# Substitutions in an antibody Fv directed at a DUF465 protein

The site on this DUF465 domain-containing protein from Gammaproteobacteria posed a problem of mixed chemistry. Its helices exposed leucines among acidic and basic side chains, so a binder had to cover nonpolar surface while accommodating the neighbouring charges.

Target sequence: MLGENHLLTTDFPEFKEMIQTLCEQDNQFKQENSRYSLLDKEIRELELSNTPISDDEMHKLKHDRSVLKDALYARLKQMPA

Starting Fv: VH: EVQLLESGGGLVQPGGSLRLSCAASGFTISGIDMSWVRQAPGKGLEWVSAISDSGGSTYYADSVKGRFTISRDNSKNTLYLQMNSLRAEDTAVYYCAKLSLLSNYWGQGTLVTVSS VL: DIQMTQSPSSLSASVGDRVTITCRASQSVDAYLNWYQQKPGKAPKLLIYAAIFRASGVPSRFSGSGSGTDFTLTISSLQPEDFATYYCQQYADDPPYTFGQGTKVEIK

Predicted complex (target, then binder):
């Protein structure tokens, strides 16, 4: 999935090489990063379009994205330096 | 309130044609990917066709390719499915759908029956 | 095309039972999988998006799991209103956005 590593590396530039390594070697990390990127894409498109979505639904998407971001970061912190 | 309302279904003989319409309200279909999904009586869901946000790309299931044409008229906020060379196996309820993640909307469907 | 295979095709269960429905893709769809509920005479309703997230208003007894090729929808305590047919759908990359064949859940 193009762009997935870019979003997470923008958020955590200090982990750029580790993110790439994990996406290549750890299928669970790769899939969670794909979900993070997918939710981020949906949120950006909704913010830029006239597609109606309630405030509660937008908050849910942003919450779900934040949960994924925290999980990905926790995994990055656990990697040996 | 978001609504998708399909119309244009009915009884048609094999080899015949129908045009389905889907009127959208509560949102603008311009700039949004839209799909047709069908369901034969007592059977499962089958994705049929999609049109991209710009209308520049159209996609079809192999079962309908060459016979069905998806289009839209943004000035009328309406999606269309032109169905030609209809066969008995095309008998189904046809749904108009916006198949985004959370912003996922379906119409109530319109029945197409292809029978001699 | 990516084929989606659901298991089982139908099941009967009692109110309160834990129900598990699986969906297998013929090739990886990453996390790009939705689950829908459809009641007789109605359009499908989104239950789970991105394989794991509940849609708005969906009760917490519904949960999704999996990634890649193997996915599971779980109903932790079946309720009478959960009588329906459930479909998975992949939306990886370009169309077609194929559905599984469905799983009919009947309450004993």
């Amino acid at each position: 999935m193009l762009g997935e590593n870019h979003l997470l590396t923008t958020d955590f530039p200090e982990f750029k090489e580790m993110i790439q390594t994990l996406c290549e070697q750890d299928n669970q990390f790769k899939q969670e990063n794909s979900r993070y990127s997918l939710l981020d894409k949906e949120i950006r498109e909704l913010e830029l379009s006239n597609t109606p979505i309630s405030d509660d639904e937008m908050h849910k998407l942003k919450h779900d994205r934040s949960v994924l971001k925290d999980a990905l970061y926790a995994r990055l912190k656990q990697m040996p330096a | 309130e978001v609504q998708l309302l399909e119309s244009g279904g009915g009884l048609v003989q094999p080899g015949g044609s129908l045009r389905l319409s889907c009127a959208a309200s509560g949102f603008t279909i311009s700039g949004i990917d839209m799909s047709w999904v069908r369901q034969a009586p007592g059977k499962g869901l089958e994705w049929v066709s999609a049109i991209s946000d710009s209308g520049g790309s159209t996609y079809y299931a192999d079962s309908v390719k060459g016979r069905f044409t998806i289009s839209r008229d943004n000035s009328k906020n309406t999606l269309y499915l032109q169905m030609n060379s209809l066969r008995a196996e095309d008998t189904a309820v046809y749904y108009c759908a916006k198949l985004s993640l959370l912003s996922n909307y379906w119409g109530q469907g319109t029945l197409v029956t292809v029978s001699s | 095309d990516i084929q989606m295979t659901q298991s089982p095709s139908s099941l009967s269960a009692s109110v309160g039972d834990r129900v598990t429905i699986t969906c297998r893709a013929s090739q990886s769809v990453d996390a790009y999988l939705n689950w829908y509920q459809q009641k007789p005479g109605k359009a499908p309703k989104l239950l789970i998006y991105a394989a794991i997230f509940r849609a708005s208003g969906v009760p917490s007894r519904f949960s999704g799991s999996g990634s890649g090729t193997d996915f599971t929808l779980t109903i932790s305590s079946l309720q009478p209103e959960d009588f329906a047919t459930y479909y998975c759908q992949q939306y990886a990359d370009d169309p077609p956005y194929t559905f599984g064949q469905g799983t009919k859940v009947e309450i004993k």

All structures and binding effects were computed, not measured. Residues are numbered sequentially along each chain; antibody residues are marked heavy or light, and all others belong to the target.

## 1. Heavy K98H

Heavy Lys98, in CDR-H3, only grazed the target's loop residue Thr51. With K98H, the modelled complex seemed just as tightly bound, and the parent sequence was retained. The histidine and heavy Ile32 packed against Thr51, and heavy Ser103 hydrogen-bonded to the Pro52 backbone, apparently to little net benefit.

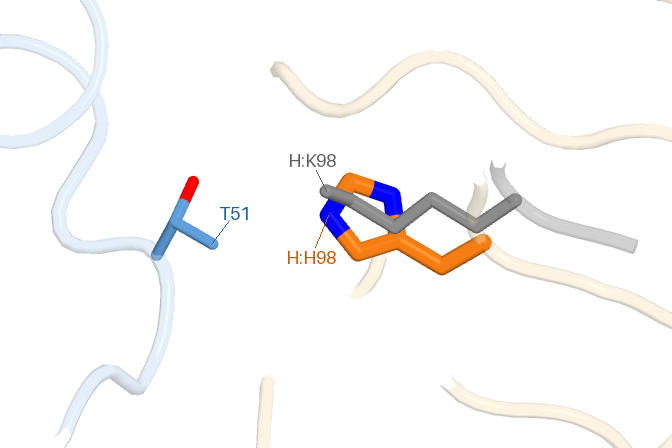
Heavy K98H beside Thr51, with the old side chain in gray, the new one in orange and the target residue in blue. Each close-up shows one of several predicted models, with close polar atoms joined by dashes; the text goes by what most predictions agree on, which may be fewer bonds.

## 2. Light A51W

Light Ala51, in CDR-L2, made marginal contact with Arg35. Under A51W, the interface was predicted to weaken, and the substitution was dropped. No reliable pose emerged, but the indole may have been too large for this position.

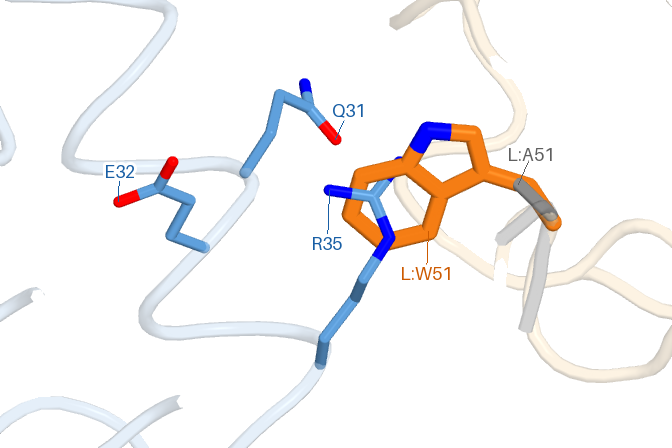
Light A51W laid onto the earlier design's pose, with Gln31, Glu32 and Arg35.

## 3. Light D30E

Light Asp30, in CDR-L1, brushed Gln31 and Ser34. In the D30E variant, the computed interaction was essentially unaffected, so the parent sequence stood. The longer side chain formed a salt bridge with Lys30 and a hydrogen bond to Ser34, but repulsion from nearby Glu4 may have offset them.

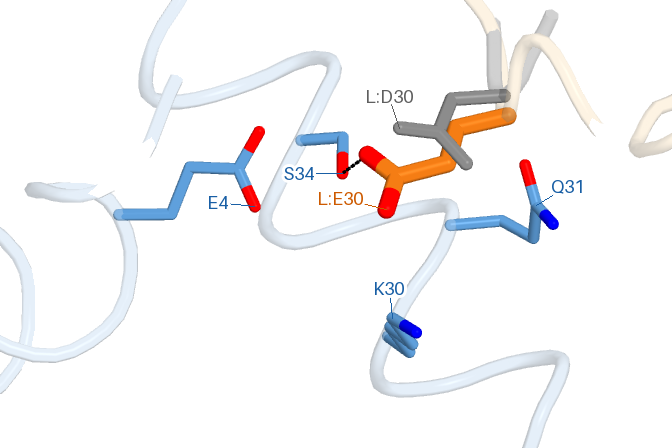
Light D30E with Glu4, Lys30, Gln31 and Ser34.

## 4. Light Y49E

Light Tyr49, a framework residue, lay against Leu39 and Leu61 and hydrogen-bonded to Asp64. The predicted binding outlook for Y49E was strongly negative, and tyrosine was kept. The variant could not be placed with confidence. Glutamate probably sacrificed the tyrosine's contacts while bringing a like charge toward Asp64.

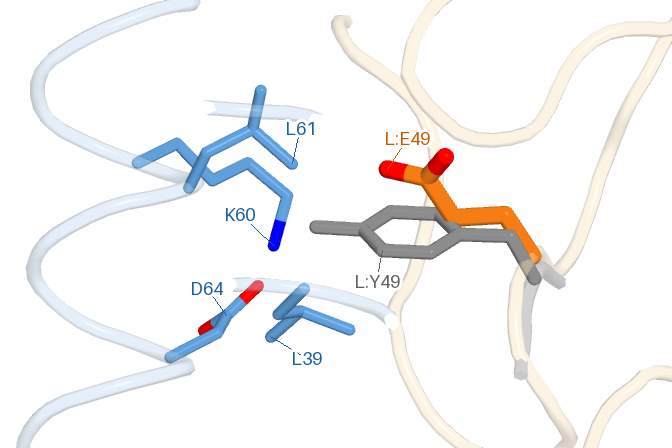
Light Y49E laid onto the earlier design's pose, with Leu39, Lys60, Leu61 and Asp64.

## 5. Light D30H

This step returned to light Asp30, at the fringe of Gln31 and Ser34. With D30H, the modelled complex seemed more loosely bound, and the substitution was discarded. Its geometry was uncertain, leaving no contacts to explain the result.

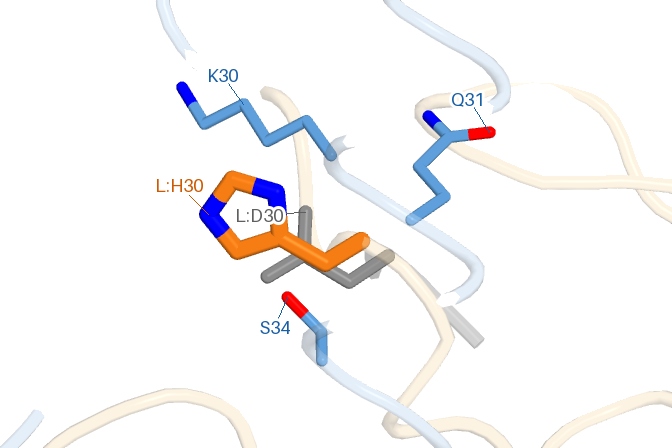
Light D30H with Lys30, Gln31 and Ser34.

## 6. Heavy S103V

Heavy Ser103, in CDR-H3, scarcely reached Glu42 and Thr51. Under S103V, the predicted interface became neither stronger nor weaker, and the parent sequence was unchanged. Valine packed against Leu46, a nonpolar contact perhaps too small to matter alone.

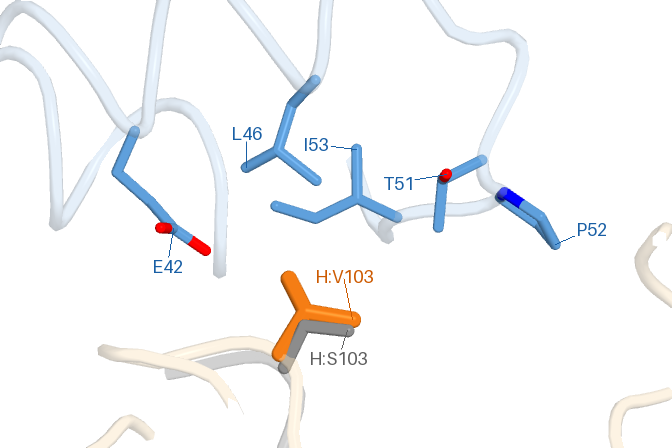
Heavy S103V with Glu42, Leu46, Thr51, Pro52 and Ile53.

## 7. Heavy S103N and light I52E

Heavy S103N altered the same serine, while light I52E replaced a CDR-L2 isoleucine that rested on Arg35. Interaction with the target was predicted to be disfavoured, and neither substitution was kept. No dependable pose was obtained, and the loss could not be assigned to either change. Adding an acid near Arg35 was evidently not enough to help this pair.

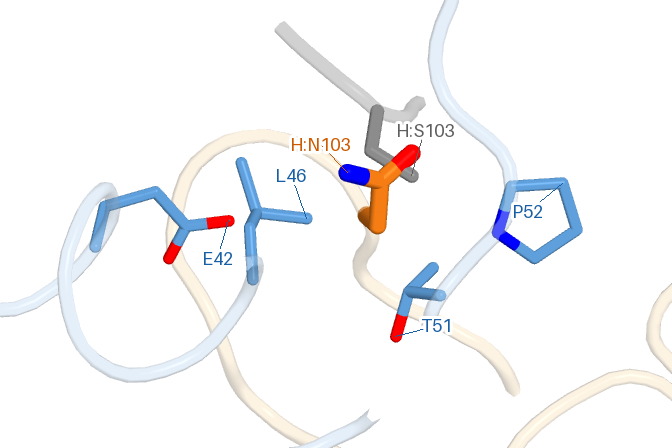
Heavy S103N with Glu42, Leu46, Thr51 and Pro52.

## 8. Heavy G26L and heavy S100T

Heavy Gly26 (CDR-H1) and heavy Ser100 (CDR-H3) lightly touched Pro52 and Glu42, respectively. The computed binding outlook for G26L with S100T was neutral, so the parent sequence remained. Leucine still only skimmed Pro52, threonine held no persistent contact, and light Tyr49 lost its packing on Leu61. Neither larger side chain appeared to find useful surface.

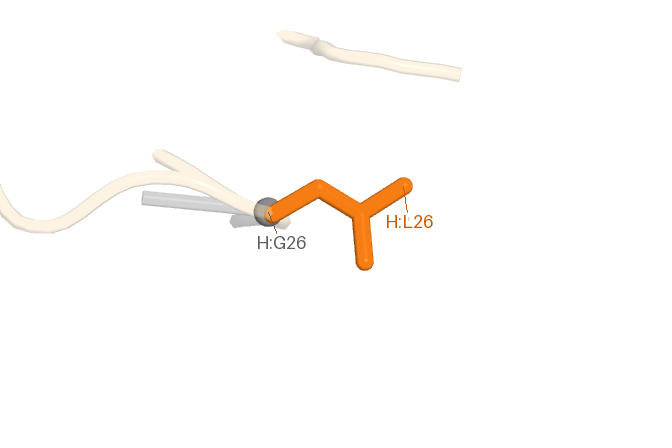
Heavy G26L, with the old binder laid onto the new pose and no target residue close enough to draw.

## 9. Heavy S103Y

Heavy S103Y placed an aromatic ring where serine had hardly met Glu42 and Thr51. The modelled complex seemed more tightly bound, and this variant became the parent sequence.

Tyrosine packed against Leu46 and Ile53, hydrogen-bonded to Glu57, and made a backbone hydrogen bond to Glu42. Elsewhere, heavy Thr28 gained a main-chain hydrogen bond with Ser49, heavy Leu102 packed against Glu42, and light Asp30 bonded to Ser34. Light Tyr49 lost its contacts with Leu61 and Asp64, as did light Phe53 with Asp64. Tyrosine probably outperformed valine by spanning more nonpolar surface and reaching a polar partner.

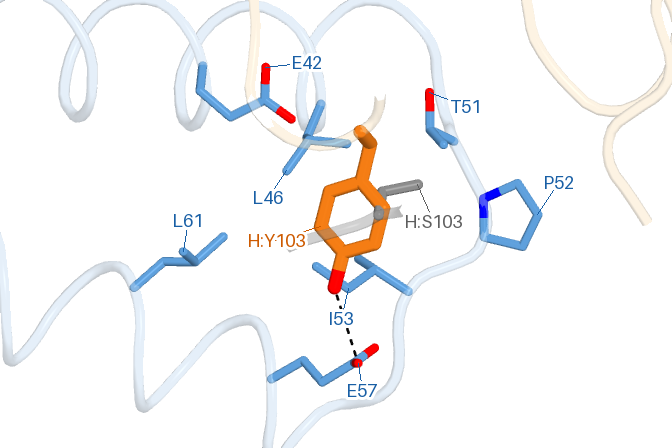
Heavy S103Y with Glu42, Leu46, Thr51, Pro52, Ile53, Glu57 and Leu61.

## 10. Heavy G31D and light Y32R

Heavy Gly31 (CDR-H1) grazed Glu45, while light Tyr32 (CDR-L1) hydrogen-bonded to Ser34 and packed against it and Leu38. Under G31D and Y32R, the interface was predicted to strengthen, and both were carried forward.

The aspartate just reached Ser49, and the arginine preserved the packing on Leu38. The pose shifted, bringing heavy Leu101 and light Tyr49 onto Leu39 and moving heavy Leu102 from Glu42 to Lys60. Heavy Val2 left Pro52, and heavy Thr28 lost its bond with Ser49. The gain may have reflected this repositioning, but neither substitution was tested alone.

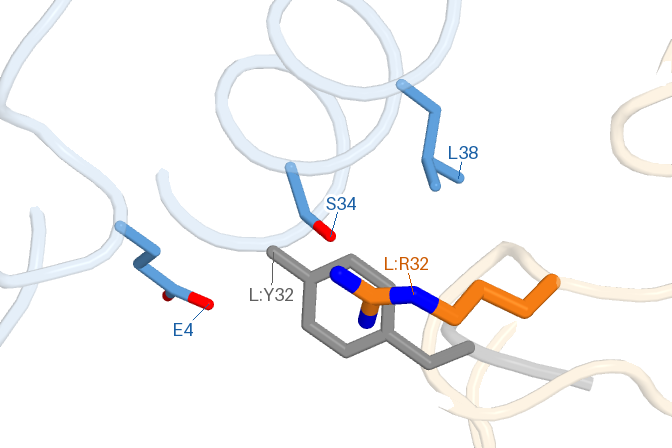
Light Y32R with Glu4, Ser34 and Leu38.

## 11. Light A51G

Light Ala51 still sat at the edge of Arg35. In the A51G variant, interaction was predicted to be favoured, and glycine entered the parent sequence. Contact with Arg35 remained marginal, light Arg32 approached the like-charged Lys41, and heavy Leu101 lost a backbone hydrogen bond to Glu42. These changes did not explain the gain, although the contrast with tryptophan suggested a preference for minimal bulk.

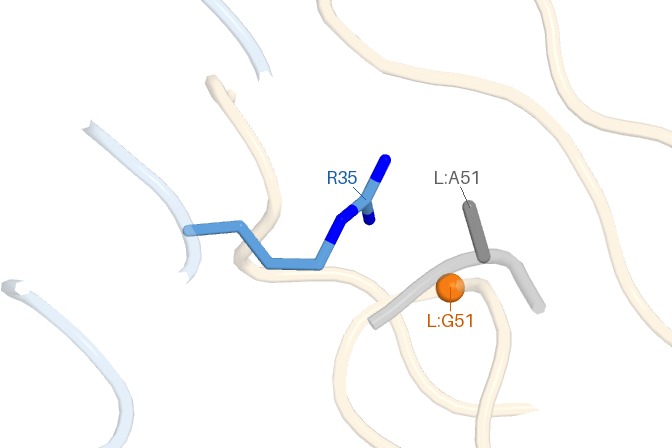
Light A51G with Arg35.

## 12. Light Y49F

In the current parent sequence, light Tyr49 again contacted Leu39 and Leu61 and hydrogen-bonded to Asp64. The predicted binding outlook for Y49F was sharply negative, and the substitution was rejected.

Phenylalanine made no stable target contact. In a shifted pose, light Phe53 left Asp64 and Leu68, light Arg32 moved away from Lys41, and heavy Phe27 and heavy Thr28 met Ser49. Because only a hydroxyl had been removed, its bond to Asp64 probably anchored this side of the interface.

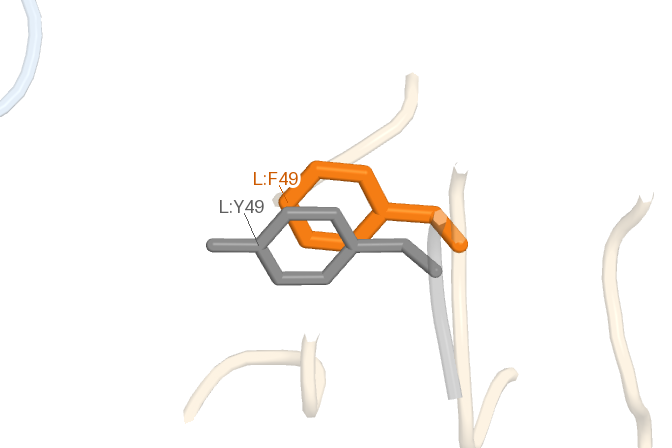
Light Y49F, with the old binder laid onto the new pose and no target residue near enough to draw.

## 13. Light Y49M

Light Y49M put a flexible, nonpolar side chain in place of the same tyrosine beside Leu39, Leu61 and Asp64. The modelled complex seemed far more loosely bound, so tyrosine stayed. Methionine found no lasting contact, and the pose again shifted, separating light Phe53 from Asp64 and Leu68 as CDR-H1 met Glu45 and Ser49. Hydrophobicity alone appeared insufficient here.

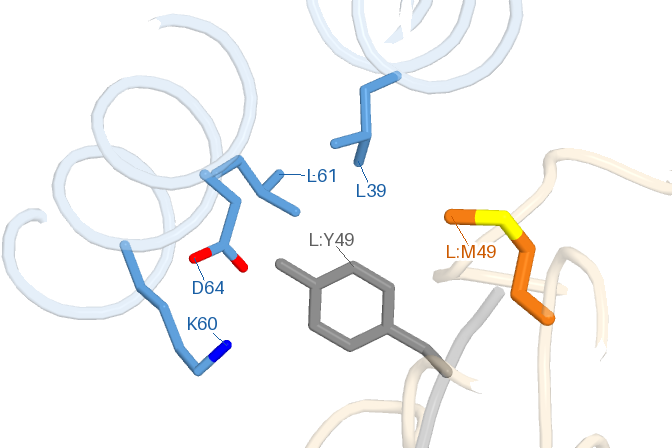
Light Y49M with Leu39, Lys60, Leu61 and Asp64.

## 14. Light A50M

Light Ala50, in CDR-L2, hydrogen-bonded to Arg35 through its backbone. Under A50M, the computed interface became stronger, and the substitution was adopted. Methionine kept that bond and packed against Arg35, Leu38 and Leu39, although heavy Tyr103 lost its packing on Ile53. Fuller coverage of the leucine patch was the likely benefit.

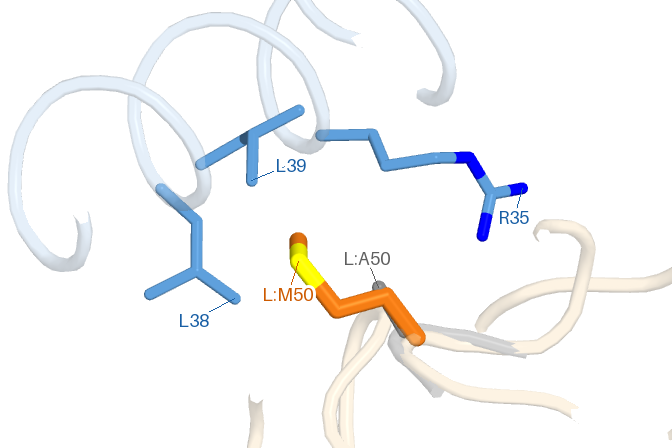
Light A50M with Arg35, Leu38 and Leu39.

## 15. Light D30G

Light Asp30 now hydrogen-bonded to Ser34. In the D30G variant, the predicted interaction was about the same, and the parent sequence was retained. Glycine made no consistent contact, suggesting that the bond was dispensable and that histidine's earlier penalty arose from its own bulk or chemistry.

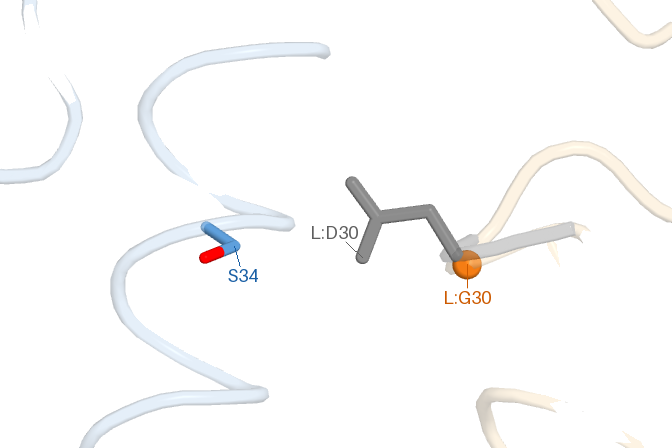
Light D30G with Ser34.

## Final design and preferences of the site

The best design combined heavy G31D and S103Y with light Y32R, A50M and A51G. Its interface was modelled with confidence, and its predicted binding was far better than that of the starting Fv.

Final Fv: VH: EVQLLESGGGLVQPGGSLRLSCAASGFTISDIDMSWVRQAPGKGLEWVSAISDSGGSTYYADSVKGRFTISRDNSKNTLYLQMNSLRAEDTAVYYCAKLSLLYNYWGQGTLVTVSS VL: DIQMTQSPSSLSASVGDRVTITCRASQSVDARLNWYQQKPGKAPKLLIYMGIFRASGVPSRFSGSGSGTDFTLTISSLQPEDFATYYCQQYADDPPYTFGQGTKVEIK

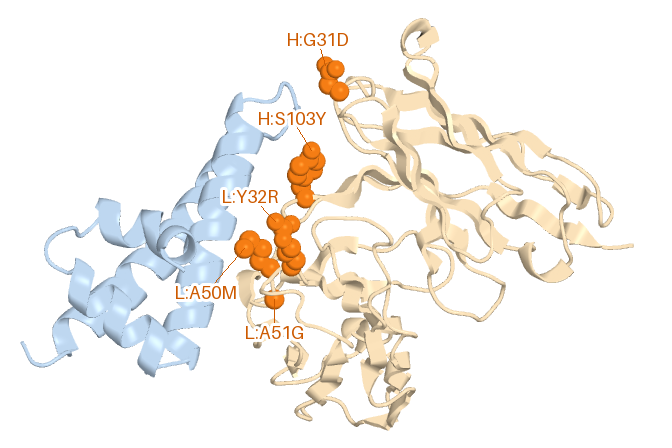
The final complex, with the target in pale blue, the binder in pale orange and side chains that differ from the start as orange spheres.

The predictions favoured broad nonpolar coverage secured by well-placed hydrogen bonds. On the heavy chain, Leu101 and Leu102 covered the target's Leu38, Glu42, Ile43 and Leu61, while heavy Phe27 met Pro52. Tyrosine was preferred at heavy 103, where it finally lay against Leu46 and Thr51. Heavy Asp31 and light Arg32 were supported only as a pair.

On the light chain, the predictions favoured tyrosine at 49 for its hydroxyl bond to Asp64, methionine at 50 over Leu38 and Leu39, and glycine at 51. Light Phe53 covered Leu39, Asp64 and Leu68, and backbone groups bonded to Arg35 and Lys60. The models argued against tryptophan at light 51, histidine at light 30, heavy S103N combined with light I52E and, most strongly, every tested replacement of light Tyr49.